# Tuning an antibody Fv against a chitobiose phosphotransferase IIB component

The antibody covers a mostly helical surface of the N,N'-diacetylchitobiose-specific phosphotransferase enzyme IIB component from the Terrabacteria group. Here, lysines surround a patch of nonpolar side chains.

Target: MKKFYLFCSAGMSTSLLASKMQKVADANKIPVEVKAFPIGTMAEIIEKHNPDCILLGPQVKYLYEDTKKKFADLNKPIFVIDSQDYGVMNGEKVLKTAIMGYKKHMKENA

Starting Fv: VH: QVQLVQSGAEVKKPGASVKVSCKASGYTFTDSKMHWVRQAPGQGLEWMGYIFTDDGIAKYNEKFKGKATMTSDTSASTAYMELSSLRSDDTAVYYCARQLNGLFFAMDYWGQGTTVTVSS VL: DIVMTQSPSTLSASVGDRVTITCKASQSSFDAVAWYQQKPGKAPKLLISDADTLQSGVPSRFSGSGSGTEFTLTISSLQPDDFATYFCQQQGYSTSTFGQGTKLEIK

Here is the predicted structure of the unmutated complex.
């Protein structure tokens, strides 16, 4: 079970997006757990739960470079969710983009 | 080794039905989707749909809704595709193919194909 | 619906040649494009998935590249066994579509 965790400042919208992504994963029998968390809890959640993929909401895109630096030694894929996909709650596109990025990251760091 | 073995060639008249079987071996049948793809003589590949082999939920290409019915039998590790109300333009080779990934639709192993000929 | 357009439709080449087949998607497909080889009377064989991932057992002279809407299959040094028809496939949407095919013929 791979953990794809979302972090953003807009808790209700991000939780809805995570739920839509989880529904797509379940419907396609993909062993991925998708959960959303407040951006302020990101360090704690990463330390405690060791997610396999980190997704930043567009509202916290400005934290991308600092997040990469802070967690560089973990060698985990970190992506920013596309603002249009987030705005229309396109769970399928967000999930597929994240899975493709995860696969590319694992291949490059094998 | 993964192997998909399909039922033999069929010759049918217009208006008849045909059911093609695809028996899987060498992997856990219920862990992967099964796709069906057709190829008319001298033509390219045309995706028909897939089935989740564990619970029988199927997704069809809109072109084949009402024409094709996909089922599976988990106890026999066998997928089926039935075509109804056959017409001469249904003459084709029909392939089953195992999906490589859960989410993305590449097909890593294919059956040998079943030729269905519809002629009056 | 995503339309996959292959070019060229037919390609004549000699053993030892480097050949490239192009596939253009009508819209982005998550860089999820597969390539298949098909010989007459045989089922297609998967060569490449995810644009550039070589399938196990496929010779290393085959490679894939591309992103967004444009993808290529390259054979670095053509062998006699490589004369076949090649298809691209977008893998990214629930309705899978194939390109029309490229027939690779001996010159």
């Amino acid at each position: 079970m791979k953990k794809f965790y979302l972090f953003c400042s807009a808790g209700m919208s991000t939780s809805l997006l995570a739920s839509k992504m989880q529904k797509v994963a379940d419907a396609n029998k993909i062993p991925v757990e998708v959960k959303a968390f407040p951006i302020g809890t990101m360090a704690e959640i990463i330390e405690k739960h060791n997610p396999d993929c980190i997704l930043l909401g567009p509202q916290v895109k400005y934290l991308y470079e600092d997040t990469k630096k802070k967690f560089a030694d973990l060698n985990k894929p970190i992506f920013v969710i596309d603002s249009q996909d987030y705005g229309v709650m396109n769970g399928e596109k967000v999930l597929k983009t994240a899975i493709m990025g995860y696969k590319k990251h694992m291949k490059e760091n094998a | 080794q993964v192997q998909l073995v399909q039922s033999g060639a069929e010759v049918k008249k217009p208006g008849a039905s045909v059911k093609v079987s695809c028996k899987a071996s060498g992997y856990t049948f219920t862990d992967s989707k099964m796709h069906w793809v057709r190829q008319a003589p001298g033509q390219g590949l045309e995706w028909m749909g897939y089935i989740f082999t564990d619970d029988g939920i199927a997704k069809y290409n809109e072109k084949f809704k009402g024409k094709a019915t996909m089922t599976s039998d988990t106890s026999a590790s066998t997928a089926y595709m039935e075509l109804s109300s056959l017409r001469s333009d249904d003459t084709a080779v029909y392939y089953c193919a195992r999906q490589l990934n859960g989410l993305f639709f590449a097909m890593d192993y294919w059956g040998q194909g079943t030729t269905v000929t519809v002629s009056s | 619906d995503i339309v996959m357009t292959q070019s060229p439709s037919t390609l004549s080449a000699s053993v030892g040649d480097r050949v490239t087949i192009t596939c253009k998607a009508s819209q982005s497909s998550f860089d999820a494009v597969a390539w298949y080889q098909q010989k007459p009377g045989k089922a297609p064989k998967l060569l490449i998935s995810d644009a550039d991932t070589l399938q196990s057992g496929v010779p290393s002279r085959f490679s894939g590249s591309g992103s967004g809407t444009e993808f290529t299959l390259t054979i670095s040094s053509l062998q006699p066994d490589d004369f076949a028809t090649y298809f691209c496939q977008q893998q990214g949407y629930s309705t899978s579509t194939f390109g029309q095919g490229t027939k690779l013929e001996i010159k």

All structures and binding effects below come from computation rather than experiment. Antibody residues carry the prefix VH or VL and are numbered sequentially along each chain; target residues have no prefix. Each design is compared with its parent, the best design so far.

## 1. VH L103→R

This CDR-H3 leucine rests against N28, I30, L95, K96 and I99. Arginine reduces predicted binding, so leucine stays. No reliable pose emerges, perhaps because a charge is poorly accommodated on this largely nonpolar patch.

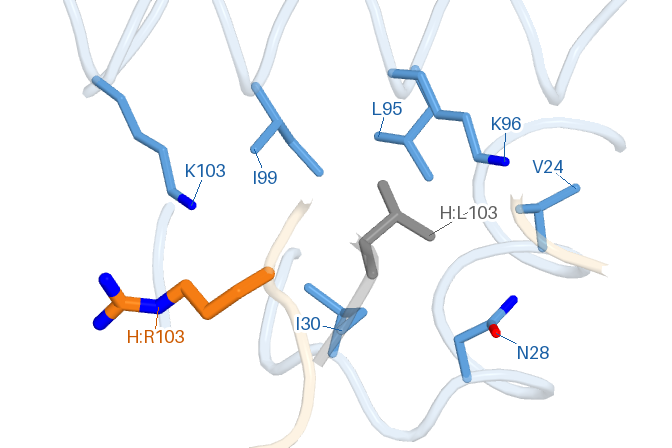
VH L103→R laid onto the parent's pose near I30, L95 and I99, with the old side chain gray, the new one orange and target residues blue. Only one of the repeated predictions is pictured each time, with dashes for its possible hydrogen bonds; only those that persist from model to model count as bonds in the text.

## 2. VL A32→P

In CDR-L1, alanine only grazes M100. Proline is expected to help and is carried forward. Its own contact is equally faint, but VH L103 leaves I30 for Y102 and K103, making a backbone hydrogen bond with the latter. Proline may act indirectly, by restricting its loop and adjusting how the antibody sits.

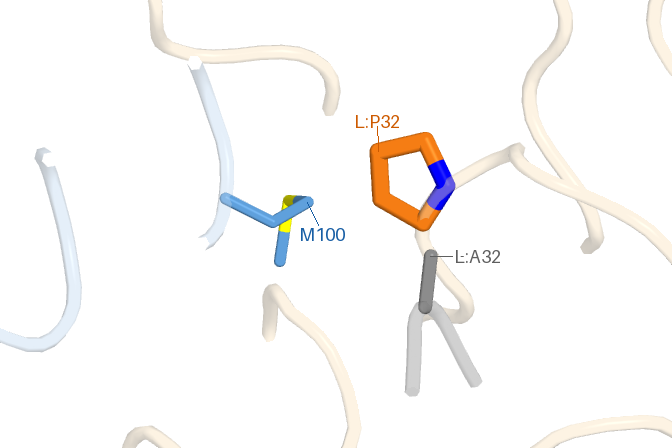
VL A32→P beside M100.

## 3. VH D55→E + VL D52→N

These aspartates form salt bridges with K29 and K107, respectively. The design is far less likely to bind, by the model, and is dropped. Its placement is uncertain. Lengthening one acid or neutralizing the other could disturb the charge pairing.

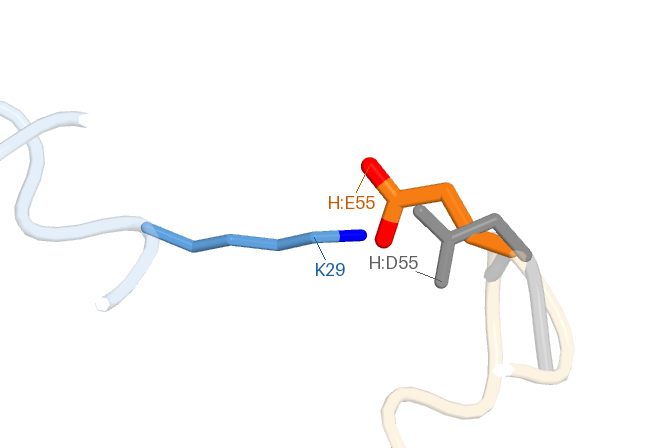
VH D55→E near K29, overlaid on the parent's pose.

## 4. VH K33→L

This CDR-H1 lysine lightly brushes N28. Predicted binding is essentially unchanged, and the parent stands. Leucine finds no lasting contact, and VL Y93 loses touch with V24. Neither lost contact seems to contribute much.

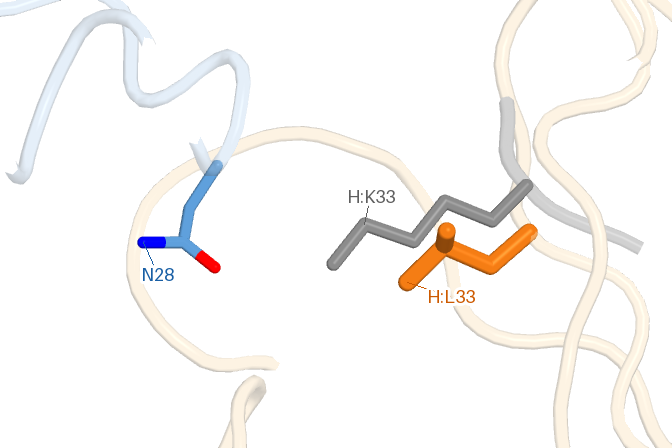
VH K33→L beside N28.

## 5. VL Y93→H + VL S94→R

In CDR-L3, tyrosine lies against V24, N28, I30 and K96, while serine just reaches N28. Predicted binding is sharply reduced, and neither replacement is kept. The model cannot settle on a pose. Histidine may cover the nonpolar surface poorly, or the target's lysines may repel arginine.

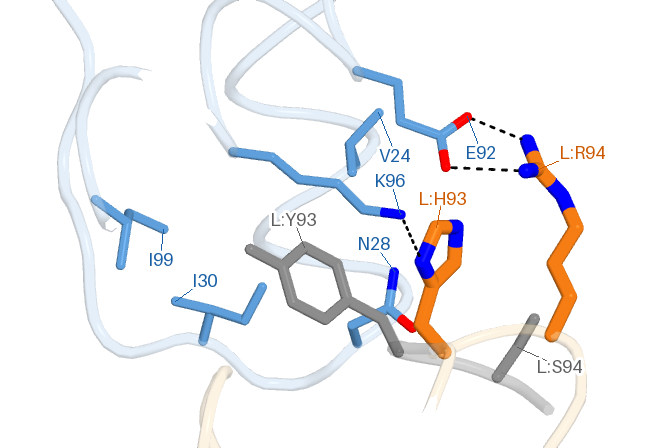
VL Y93→H + VL S94→R with V24, N28, I30 and K96.

## 6. VH F104→E

This CDR-H3 phenylalanine initially lies against K96, I99 and M100, but in the current parent it merely skims K103. Glutamate greatly improves predicted binding, giving a new parent. It also just skims K103, so direct contacts do not explain the gain. An acid plausibly suits the positive surroundings better than an underused aromatic ring.

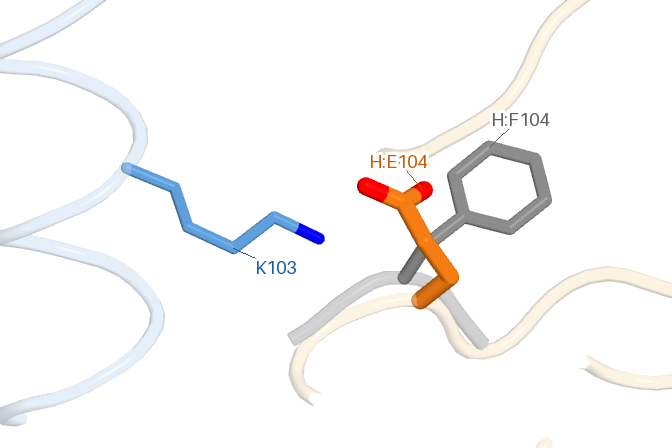
VH F104→E beside K103.

## 7. VL S29→Q + VL D50→Y

Serine grazes K96, and the CDR-L2 aspartate forms a salt bridge with K103. The pair is expected to hurt badly and is discarded. Glutamine gains a backbone hydrogen bond with K96, tyrosine meets M100 and K103, and VH E104 pairs with K103. However, hydrogen bonds from VH L103 to K103 and VL T53 to K107 disappear, as does VL D31's packing against K96. These losses, with the original salt bridge, may outweigh the gains.

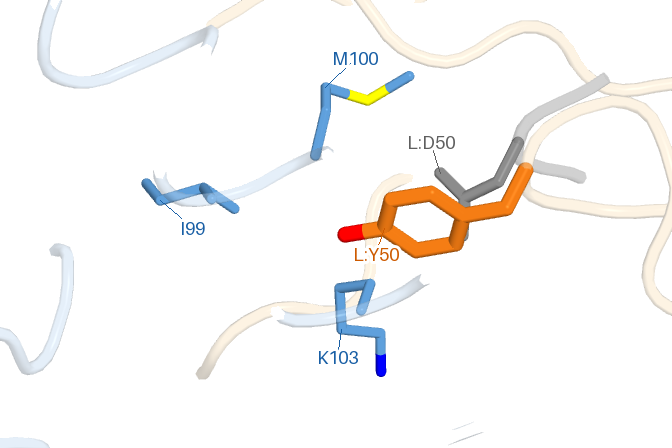
VL D50→Y with I99, M100 and K103.

## 8. VH D54→S

This CDR-H2 aspartate leans on K29 and pairs with its charge. Serine is predicted to be harmful, so aspartate remains. Serine hardly reaches K29, although the lost contact alone need not explain the result.

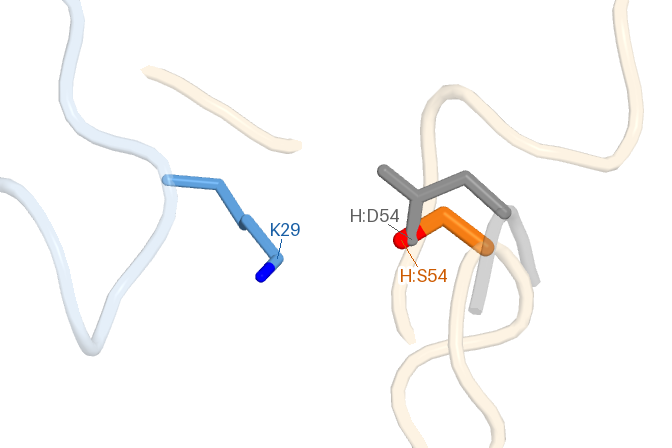
VH D54→S beside K29.

## 9. VL Y93→R + VL S94→D

Tyrosine now covers V24, N28, I30, E92 and K96, with serine at the edge of N28. Predicted binding falls steeply, and the parent is retained. No dependable pose is found. Charged side chains probably make poor substitutes at this partly nonpolar site, though the replacements cannot be judged separately.

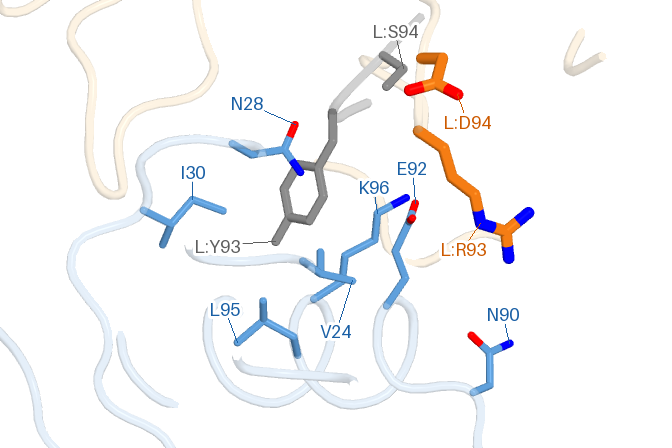
VL Y93→R + VL S94→D overlaid on the parent's pose near V24, N28, I30 and E92.

## 10. VL S29→Y + VL D31→I

Both positions face K96: serine marginally, aspartate through packing and a salt bridge. By the model, this design is much less likely to bind, and it is set aside. Without a trustworthy pose, crowding by tyrosine and loss of the acid both remain possible causes.

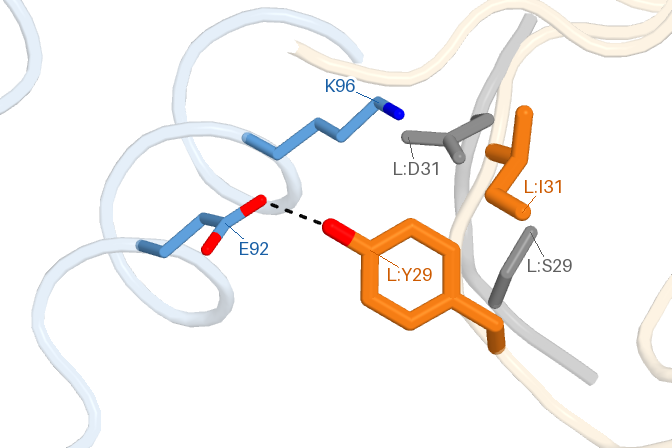
VL S29→Y + VL D31→I with E92 and K96.

## 11. VH K33→D + VH E104→Y

Lysine and glutamate make only glancing contact with N28 and K103, respectively. The combination is predicted to be very harmful and is rejected. The antibody has no clear placement. Restoring an aromatic ring may undo glutamate's electrostatic benefit, but the new aspartate could also contribute.

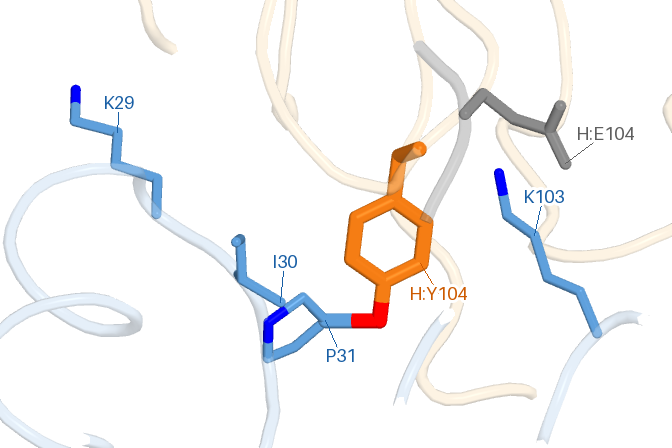
VH E104→Y with K29, I30, P31 and K103.

## 12. VL F30→Y + VL Y93→F

Phenylalanine rests on K93, while tyrosine spans V24, N28, I30, E92 and K96. Predicted binding is improved, and both replacements enter the parent. VL Y30 stays on K93, VL F93 additionally reaches L95 and I99, and VL D50 gains contact with M100. Shedding the hydroxyl may let the CDR-L3 ring settle among nonpolar residues, though either replacement could supply the benefit.

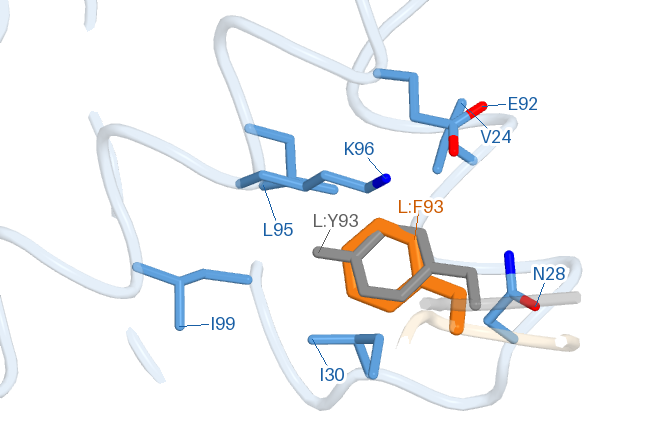
VL Y93→F with V24, I30, L95 and I99.

## 13. VH G102→V + VH L103→F

Glycine brushes I30 and P31; leucine contacts I99, Y102 and K103. Together, the replacements are expected to hurt, and the parent stands. Valine meets P31, while phenylalanine contacts K2, I30, V32 and I99 and keeps the backbone hydrogen bond with K103. The added bulk may displace the loop, costing its packing against Y102 and K103.

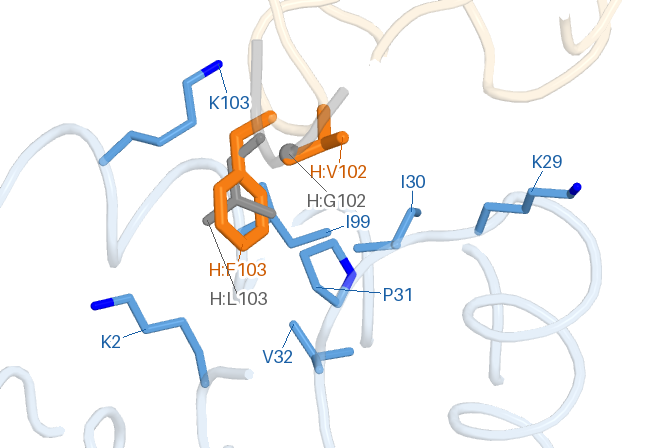
VH G102→V + VH L103→F with K2, I30, P31, V32 and I99.

## 14. VL Y30→D + VL D31→L

Tyrosine sits against K93, and aspartate forms a salt bridge with K96. The design is more likely to bind, by the model, and becomes the parent. VL D30 touches K93 and K96, VL L31 contacts K96 and M100, and VL S29 gains a backbone hydrogen bond with K96. Shifting the acid plausibly preserves charge attraction while leucine covers methionine. Design 10 removes the same aspartate without supplying another.

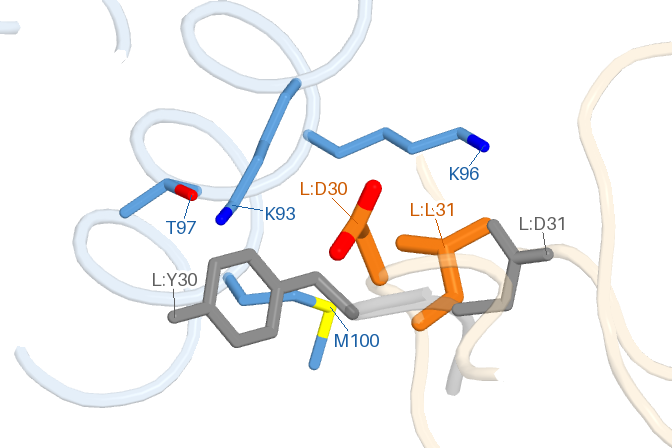
VL Y30→D + VL D31→L with K93, K96, T97 and M100.

## 15. VH D54→H

The aspartate still pairs with K29. Histidine is predicted to be harmless but offers no clear gain, so it is not adopted. It makes no stable contact; VH F52 leaves N28, whose backbone gains a hydrogen bond from VH K33. That bond may offer compensation that serine lacks, and this salt bridge appears dispensable.

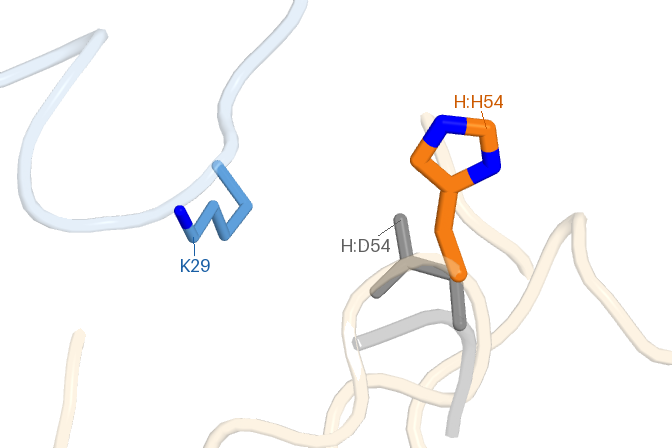
VH D54→H beside K29.

## 16. VH L103→F

Leucine lies along I99, Y102 and K103. With phenylalanine, predicted binding is about the same, and leucine stays. The ring keeps these contacts and adds K2, F4, I30, P31 and V32, so broader contact is not automatically better. This points to valine, or the combination, as the problem in design 13, although the parents differ.

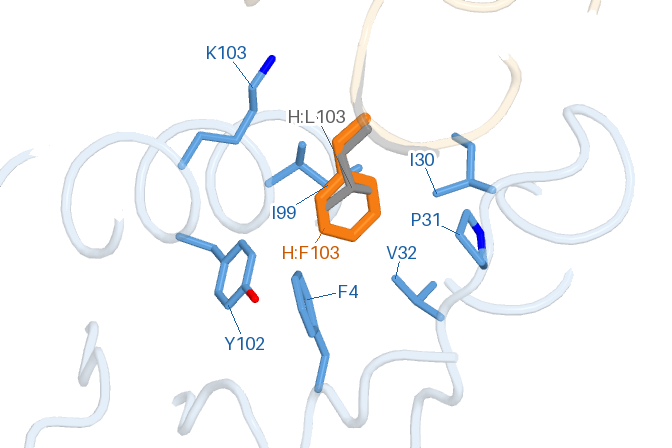
VH L103→F with F4, I30, I99, Y102 and K103.

## 17. VH D54→Y + VL F93→D

Aspartate pairs with K29, and phenylalanine covers the patch around V24, I30, L95 and I99. Predicted binding is greatly reduced, so both replacements are dropped. Tyrosine finds no steady partner, while VL D93 rests only on N28 and approaches the negative E92. CDR-L1 also loses contacts with K96 and M100. Lost nonpolar packing and charge repulsion are likely contributors.

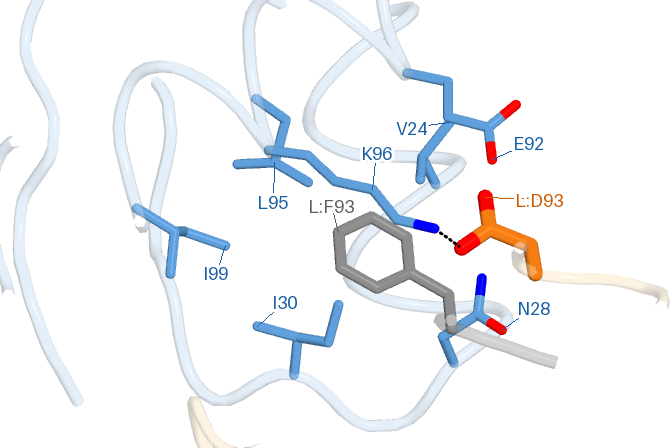
VL F93→D with N28, I30, E92 and L95.

## What the predictions favor

Design 14 is the best overall, with predicted binding greatly improved over the start. It carries VH F104→E + VL F30→D + VL D31→L + VL A32→P + VL Y93→F.

Final Fv: VH: QVQLVQSGAEVKKPGASVKVSCKASGYTFTDSKMHWVRQAPGQGLEWMGYIFTDDGIAKYNEKFKGKATMTSDTSASTAYMELSSLRSDDTAVYYCARQLNGLEFAMDYWGQGTTVTVSS VL: DIVMTQSPSTLSASVGDRVTITCKASQSSDLPVAWYQQKPGKAPKLLISDADTLQSGVPSRFSGSGSGTEFTLTISSLQPDDFATYFCQQQGFSTSTFGQGTKLEIK

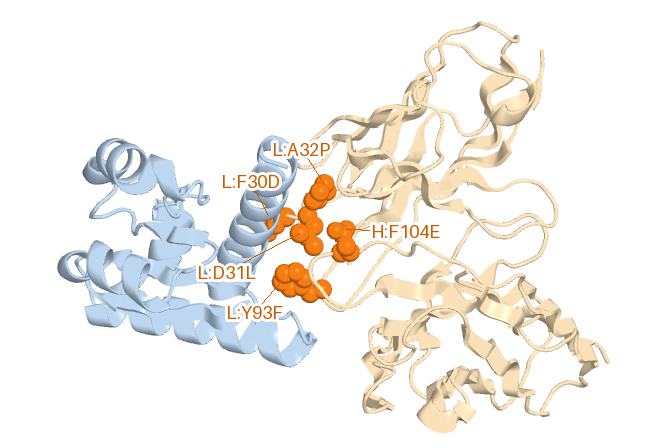
The final complex, with the target pale blue, the antibody pale orange and side chains that differ from the start as orange spheres.

At the center, the predictions favor nonpolar side chains: VL F93 against V24, I30, L95 and I99, and leucine or phenylalanine at VH 103 against I99, Y102 and K103. VL L31 and VL P32 cover M100, with VH F105 on I99 and VH F52 on N28 and K29.

Around the rim, they favor acids facing lysines: VH D54 and VH D55 at K29, VL D30 near K93 and K96, VH E104 and VL D50 at K103, and VL D52 at K107, which also hydrogen bonds with VL T53. VH 54 tolerates histidine, but serine fares worse.

They disfavor arginine at VH 103 and an aromatic ring at VH 104. On evidence from paired replacements only, they also discourage charge or histidine at VL 93, charge at VL 94, added bulk at VL 29 or VH 102, and altering the acids at VH 55, VL 50 and VL 52.